Q: What surface of the target, a bacterial DUF1330 domain-containing protein, does this nanobody cover? Here are the starting sequences.

Target: MAHIDPEREAWEAFKSLPRDQPIHMLNLIRLKPKAEYPEGHPDHGKDLTGLDAYRAYGRTTAPIFKRLGGRQVWAGKPQVMVTGPQSEAWDLAFIAEYPNADAFIAMVRDPEYRELVQHRTAGVADSRLLRLSPLEPGEGFGE

Starting binder: QVQLQESGGGLVQPGGSLRLSCAASGTDSLIGFMGWYRQAPGKERELVASITSYGDTYYAESVEGRFTISRDNVKNTLYLQMNSLKPEDTAMYYCRDHFDDSWGQGTQVTVSS

In silico complex, binder last:
């Protein structure tokens, strides 16, 4: 089962957590080999890959993301799942920081963002989006 | 910066086969999300096939069932196996690394009697 958009129950849980603290949003993205835009979209039928579509999403939403205080704080190129189900395969991995949960909520509700998210929908085959509290590196779970 | 070098093109009769190669260098990272494109004279470059980092594939309708995209992680090389070639397949073929948005120089495929 593909996970593209937030589930209703998970979205309610997200909103019930503290909304005035910085958050990190961990993204794992599996891309379609060919982007799938709906009929009527200007990019429908174009020779675009899922990565092309995802980059269009990133490029076009960047002003909204930045205006709301978002920034990418980590990125990696996935290579192999060393532990986990073989069916979990990712093309992109990154962490976005927001100054608070309200900033993330404002972004996803922004009318312009809601049009531009069609690029993400066209390119993403599966995804994970995990809300984290930021920690300082090296202050984790060891001595 | 990945460097891409295509090879394996040539002149072939209709119904014949060719295997294109795209060797990647200039990086220690494995190639990931890759594509083959082609451009015939006077036409726009078109996507022929793509492969994601984990092996999901797409083929243009005009080549599906005849072409196979694959990747060799030991050689860090992308392949396009082209079978049952038609005159319409005549074009310059390019490989693309989608992460780097890097293109090779191309290899010519000509299908004629």
């Amino acid at each position: 089962m593909a996970h593209i958009d937030p589930e209703r129950e998970a979205w309610e849980a997200f909103k019930s957590l503290p909304r005035d603290q910085p958050i990190h949003m961990l993204n794992l993205i599996r891309l379609k080999p060919k982007a799938e835009y709906p009929e009527g979209h200007p990019d429908h039928g174009k020779d675009l890959t899922g990565l092309d579509a995802y980059r269009a999403y990133g490029r076009t939403t960047a002003p909204i993301f930045k205006r709301l205080g978002g920034r990418q704080v980590w990125a990696g190129k996935p290579q192999v799942m060393v532990t986990g189900p073989q069916s979990e395969a990712w093309d992109l991995a990154f962490i976005a920081e927001y100054p608070n949960a309200d900033a993330f909520i404002a972004m996803v509700r922004d009318p312009e963002y809601r049009e531009l998210v069609q690029h993400r929908t066209a390119g993403v085959a599966d995804s994970r989006l995990l809300r984290l509290s930021p920690l300082e590196p090296g202050e984790g779970f060891g001595e | 910066q990945v460097q891409l070098q295509e090879s394996g093109g040539g002149l072939v009769q209709p119904g014949g086969s060719l295997r294109l190669s795209c060797a990647a260098s200039g990086t220690d990272s494995l190639i990931g999300f890759m594509g083959w494109y082609r451009q015939a004279p006077g036409k726009e470059r078109e996507l022929v096939a793509s492969i994601t980092s984990y092996g999901d594939t797409y083929y243009a309708e005009s080549v599906e069932g005849r072409f196979t995209i694959s990747r060799d992680n030991v050689k860090n090389t992308l392949y396009l196996q082209m079978n049952s070639l038609k005159p319409e397949d005549t074009a310059m073929y390019y490989c693309r690394d989608h992460f780097d948005d890097s293109w090779g120089q191309g290899t010519q495929v000509t299908v004629s009697s």

A: It covers parts of several strands, the neighbouring loops and a helical stretch. On the target, L31, P33, L51 and L92 offer nonpolar surface among charged residues such as K34, D52, R55, K77 and D91. Numbering runs sequentially along each chain, not by an antibody scheme. All structures and changes in binding here are predictions, not measurements.

Q: Take S53A, in the binder's CDR2. Would it outcompete the parent sequence, meaning the best design so far?

A: Plausibly not; their predicted binding is evenly matched. Serine hydrogen-bonds to target D91 through both its side chain and its backbone. Alanine keeps only the backbone bond, and binder F99 loses its packing against target L51. The hydroxyl seems dispensable, but the parent sequence stays as it is.

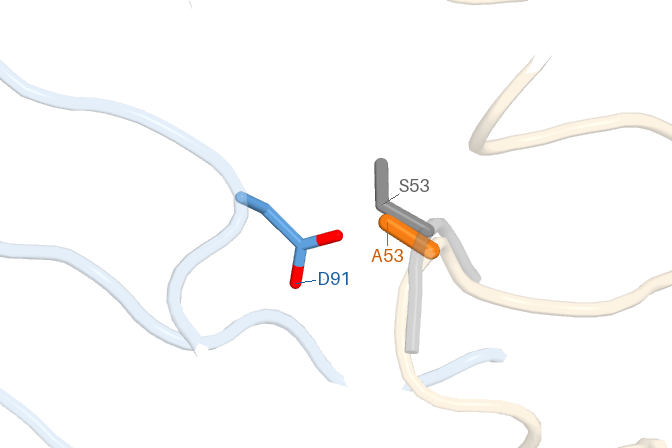
S53A beside target D91, with the old side chain gray, the new one orange and target residues blue. Throughout, dashed lines are the polar contacts of just the one model drawn; the text follows the consensus of the predictions, so the two can differ.

Q: Is the D100Y variant, in CDR3, a stronger or weaker binder than the parent sequence?

A: Stronger, by prediction, and it becomes the parent sequence. Aspartate only grazes target R55, and tyrosine grazes target R55 and K77. Elsewhere, binder D28 gains a salt bridge to target K77 and binder L30 settles against target Q79, while binder F99 leaves target L51. The benefit may come from this repositioning more than from the ring itself.

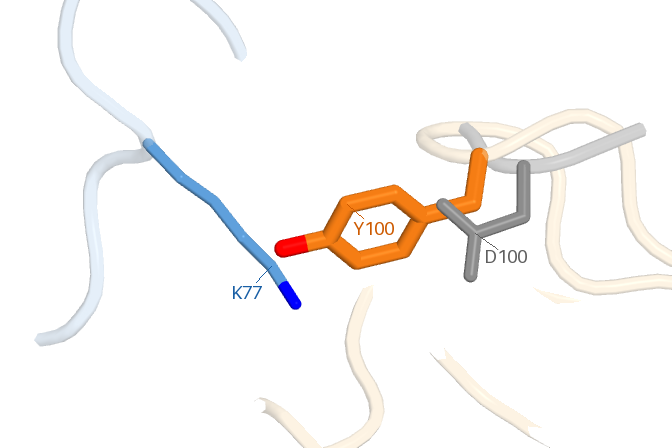
D100Y beside target K77.

Q: I'm thinking about F33D, in CDR1. Is it worth it?

A: Probably not; binding is predicted to fall sharply. Phenylalanine lies against target L31, K32, P33, T49 and L51, while the aspartate variant has no reliable docked structure. A small, charged group is presumably a poor replacement for a ring on this largely nonpolar patch.

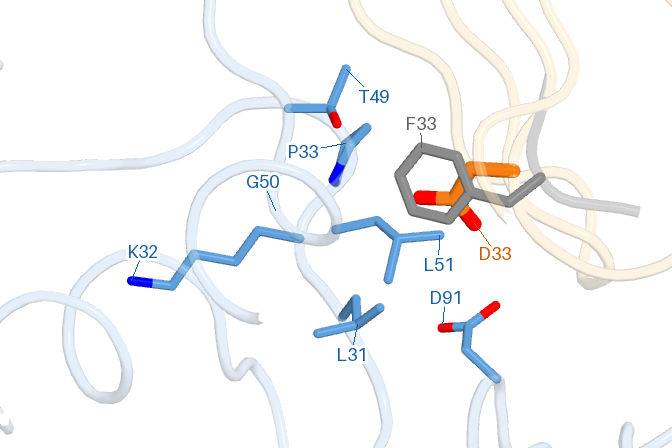
F33D, overlaid on the earlier design's pose, among target L31, K32, P33, T49 and L51.

Q: Can Y58E, in CDR2, be regarded as beneficial for engaging the target?

A: No, it is predicted to be very detrimental. Tyrosine rests on target P33 and K34, and with glutamate the binder cannot be placed with confidence. An acid might look attractive next to lysine, but it probably cannot replace a flat ring against proline and the lysine's hydrocarbon stem.

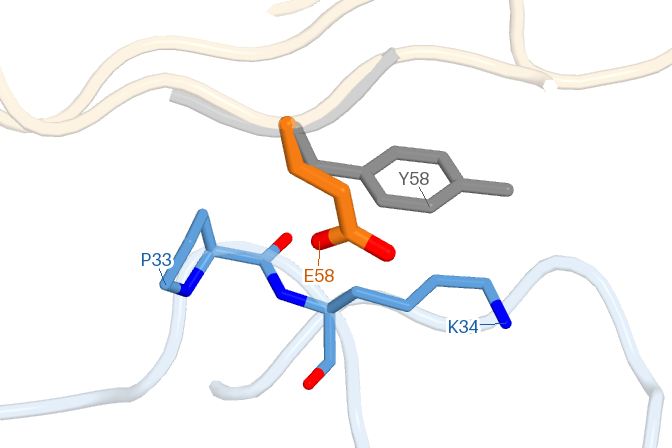
Y58E, overlaid on the earlier design's pose, beside target P33 and K34.

Q: Does Y100S retain, exceed or fall short of the parent sequence's binding?

A: It is expected to retain it. Tyrosine brushes target R55 and K77, and serine brushes only R55. Since the ring can go at little cost, the earlier gain may owe more to removing aspartate than to adding tyrosine. The parent sequence keeps Y100.

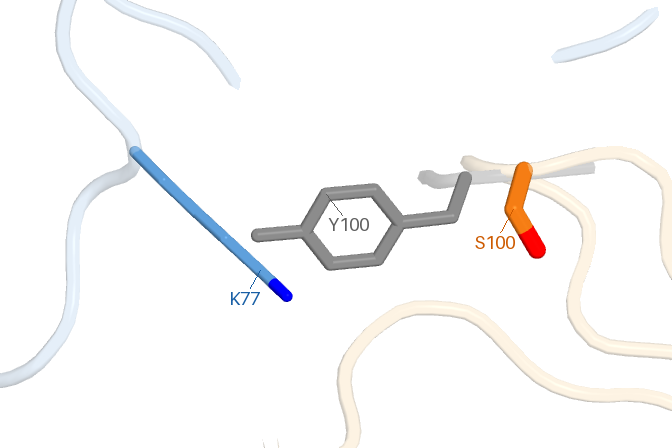
Y100S beside target K77.

Q: Would H98Y, in CDR3, outcompete the parent sequence?

A: No, it would plausibly lose, as its predicted binding is weaker. Histidine hydrogen-bonds to target T49, sits against target T49 and L51, and bonds through its backbone to target R55. Tyrosine preserves the packing and the backbone bond but loses the bond to T49, which may account for the drop.

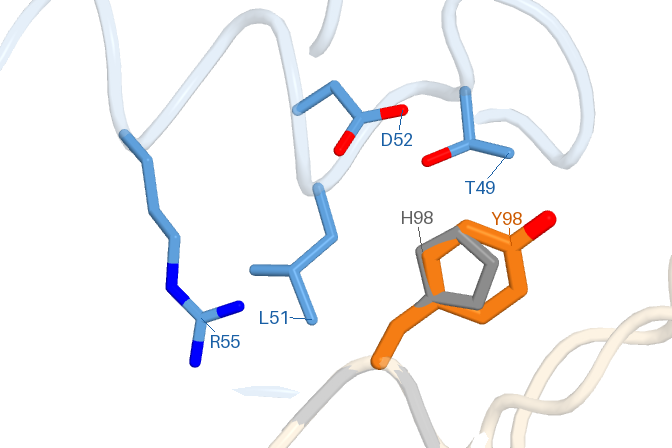
H98Y among target T49, L51, D52 and R55.

Q: Is H98D a stronger or weaker binder than the parent sequence?

A: Much weaker, in the prediction. Aspartate keeps histidine's contacts, including the bond to target T49, but brings a negative charge close to target D52. Binder F99 also loses touch with target L92. Repulsion is a likely cause, so the position seems to need a hydrogen-bonding partner that is not acidic.

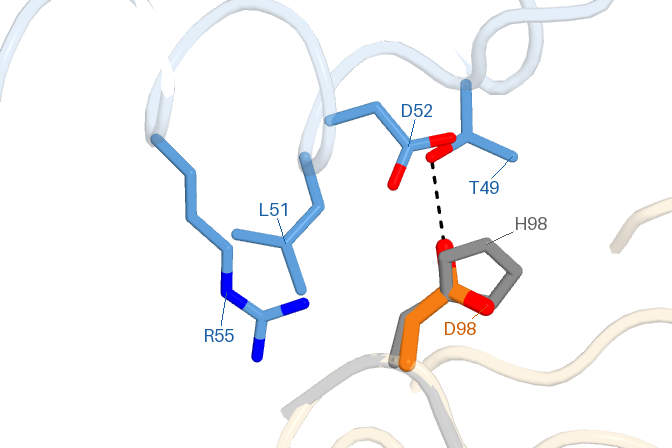
H98D among target T49, L51, D52 and R55.

Q: What about T52V, in CDR2? Is that worth making?

A: Probably not; a large loss of binding is predicted. Threonine nestles against target P33, and the valine variant yields no dependable pose. The two residues are nearly the same shape, so that contact does not explain the result. The hydroxyl may help to hold the binder's loop in shape.

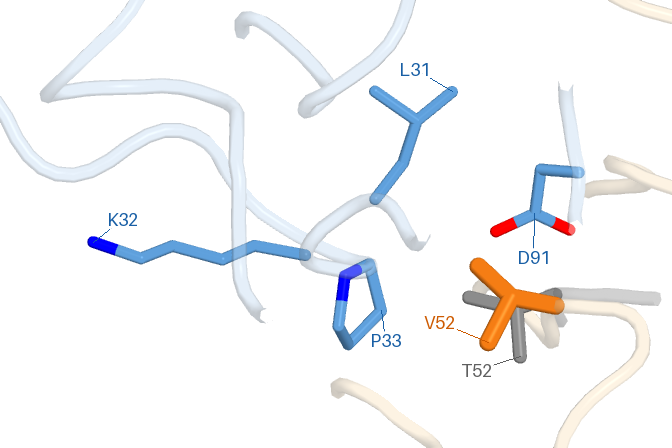
T52V near target L31, K32, P33 and D91.

Q: Is L30S, in CDR1, beneficial for engaging the target?

A: Yes, it is predicted to be beneficial, and it joins D100Y in the parent sequence. Leucine leans on target Q79 and makes a backbone hydrogen bond to target K77. Serine keeps that bond and adds side-chain hydrogen bonds to both residues. A small hydroxyl appears to suit this polar loop better than a hydrophobic branch does.

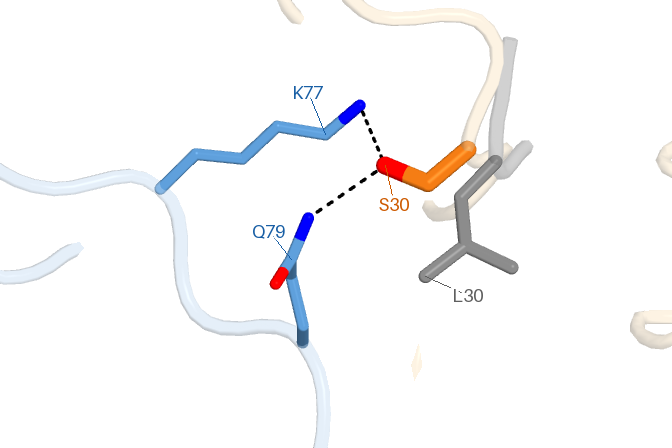
L30S beside target K77 and Q79.

Q: With this parent sequence, does S53A retain, exceed or fall short of its binding?

A: It exceeds it in the prediction, and the swap is carried forward. Alanine again gives up the side-chain bond to target D91 and keeps the backbone bond, but now it also packs against D91. Binder D28 gains a hydrogen bond to target Q79, binder S30 packs against that glutamine, and binder Y54 meets target L31. The same swap made no difference in the first round, so its value seems to depend on D100Y, L30S or both.

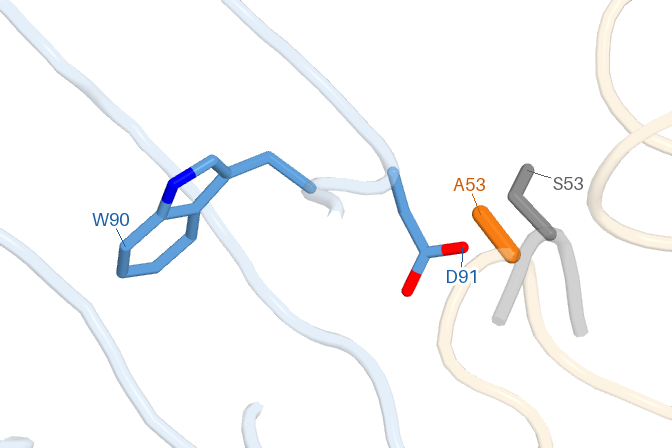
S53A beside target W90 and D91.

Q: Would F99T, in CDR3, outcompete the parent sequence?

A: No, it is predicted to lose by a wide margin. Phenylalanine packs against target K77 and L92, whereas threonine keeps only the backbone bond to target R55. Binder D28 and S30 also lose their new contacts with target Q79, and binder A53 its packing on target D91. Threonine is probably too short to fill the space.

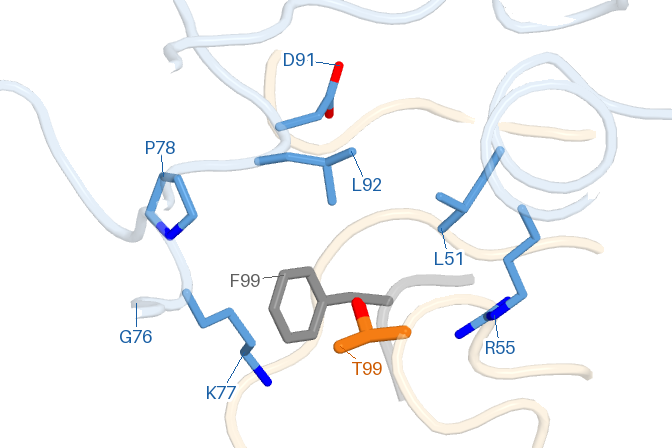
F99T among target L51, R55, K77 and L92.

Q: Is Y58D a stronger or weaker binder than the parent sequence?

A: Far weaker, as modelled. In place of tyrosine's contact with target P33 and K34, there is no trustworthy pose. Like glutamate, aspartate offers charge where a broad packing surface seems to be needed.

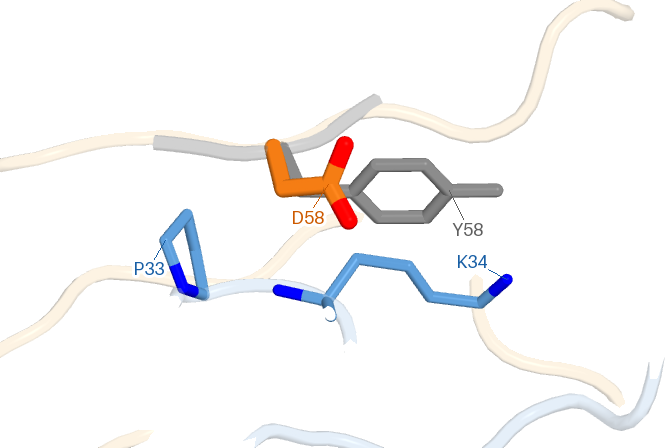
Y58D, overlaid on the earlier design's pose, beside target P33 and K34.

Q: I'm considering F33H. Is it worth it?

A: Probably not; predicted binding drops steeply. Histidine still touches target L31 and L51 but lets go of target K32, P33 and T49. Binder Y54 loses its hydrogen bond to the backbone of target L31 and picks up target S87. A smaller, more polar ring apparently cannot cover the patch as phenylalanine does.

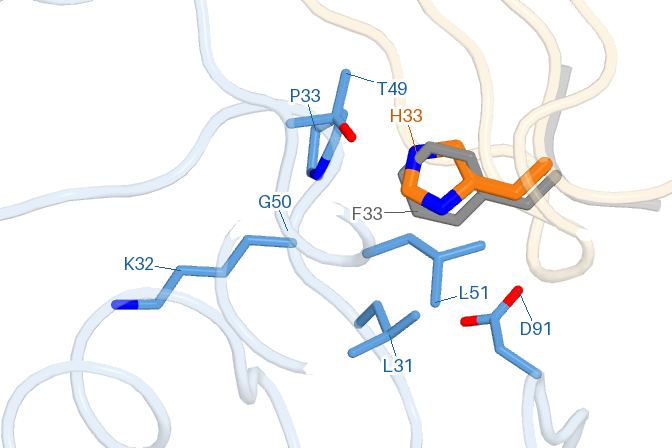
F33H among target L31, K32, P33, T49 and L51.

Q: Can D101S, in CDR3, be regarded as beneficial?

A: No, it is predicted to be inconsequential. Aspartate makes only glancing contact with target R55, and serine forms a hydrogen bond to it. At the edge of the interface, such a bond may be worth little more than the bonds to water it replaces. The parent sequence keeps D101.

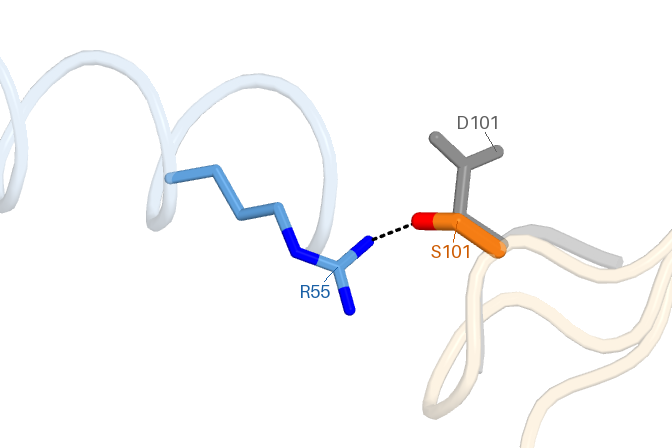
D101S beside target R55.

Q: Does Y58Q retain, exceed or fall short of the parent sequence's binding?

A: It is expected to fall far short. Tyrosine's packing on target P33 and K34 again gives way to an uncertain pose. Glutamine is neutral, so negative charge alone cannot explain the losses here. The missing ring is the common factor.

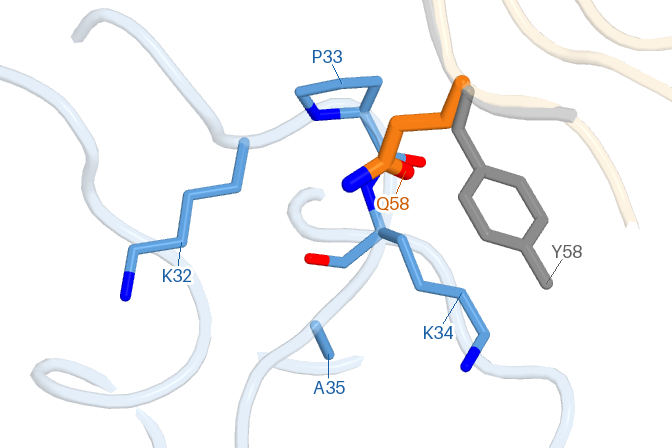
Y58Q, overlaid on the earlier design's pose, beside target K32, P33, K34 and A35.

Q: Would F99L outcompete the parent sequence?

A: No, the prediction puts it far behind. Leucine keeps the backbone bond to target R55 and the packing against target K77, but misses target L92. Binder D28 and S30 again lose contacts with target Q79, and binder Y54 its packing on target L31. Together with threonine, this suggests that hydrophobicity is not enough without phenylalanine's reach and flat shape.

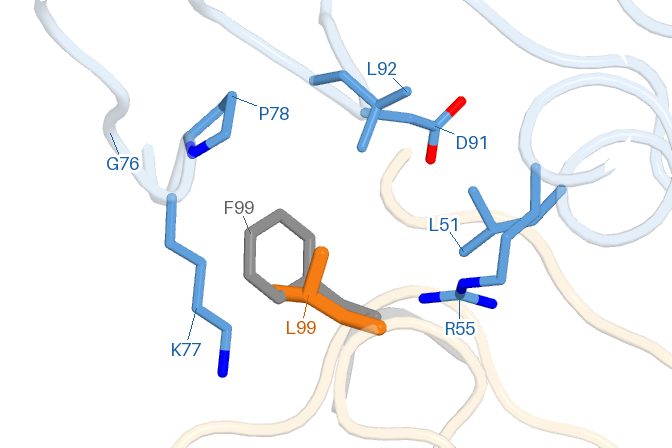
F99L among target L51, R55, K77 and L92.

Q: Is F33V a stronger or weaker binder than the parent sequence?

A: Much weaker, by prediction. Valine abandons the whole patch that phenylalanine covers and touches target D91 instead. Binder Y54 loses both its packing and its hydrogen bond at target L31, and meets target S87. Valine is nonpolar, so size and shape probably matter here as well.

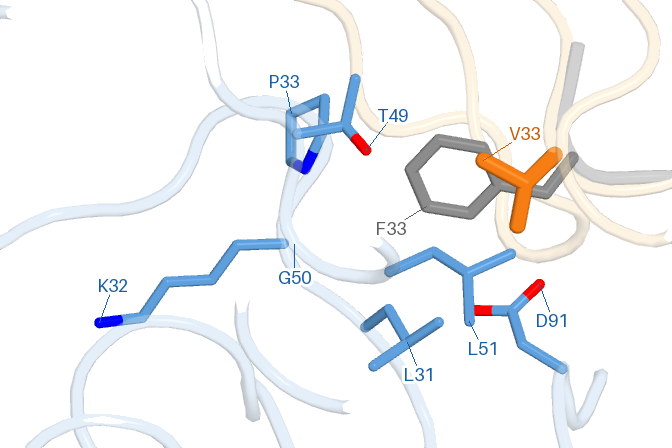
F33V among target L31, P33, T49, L51 and D91.

Q: And is F33N worth trying?

A: Probably not; binding is predicted to fall heavily. Where phenylalanine covers the patch, asparagine only skims target L31 and D91. Binder A53 and Y54 lose their packing on target D91, and Y54 on target L31 too. As with the other replacements, losing the large nonpolar ring seems to loosen the fit beyond position 33.

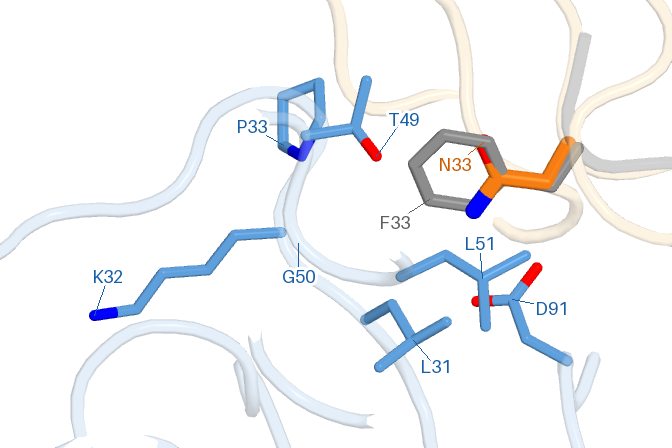
F33N among target L31, P33, T49, L51 and D91.

Q: Which design comes out best overall?

A: The one carrying L30S/S53A/D100Y. Its predicted binding is far better than that of the starting binder, and its interface is modelled with confidence.

Final binder: QVQLQESGGGLVQPGGSLRLSCAASGTDSSIGFMGWYRQAPGKERELVASITAYGDTYYAESVEGRFTISRDNVKNTLYLQMNSLKPEDTAMYYCRDHFYDSWGQGTQVTVSS

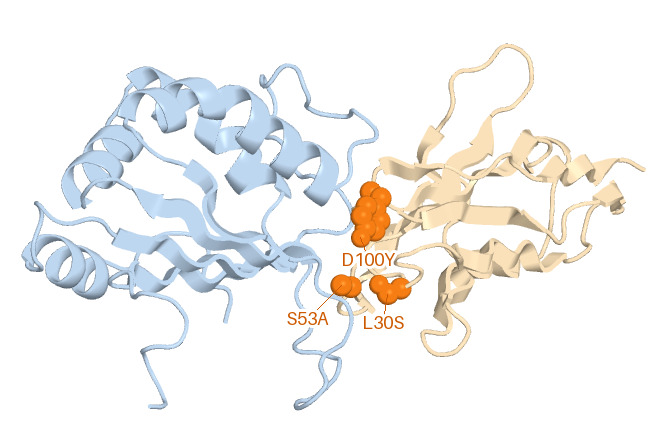
The whole final complex, with the target pale blue, the binder pale orange and the side chains that differ from the start as orange spheres.

Q: What does this target want from a binder?

A: The predictions favor aromatic rings at the binder's main packing positions: F33 over the patch around target L31, P33 and L51, Y58 against target P33 and K34, and F99 reaching target K77 and L92. Binder H98 suits its place by bonding to target T49 without bringing an acid near target D52. Threonine is preferred to valine at binder position 52, for reasons the contacts leave open.

Around these, the predictions favor a small polar serine at binder position 30, facing target K77 and Q79, and alanine at 53 once the other retained swaps are present. Binder position 100 does better with tyrosine than with aspartate, and serine serves about equally well, while 101 accepts aspartate or serine. They argue against smaller or more polar replacements for the rings at 33, 58 and 99, against tyrosine or especially aspartate at 98, and against adding an acid at 58 simply because a target lysine is nearby.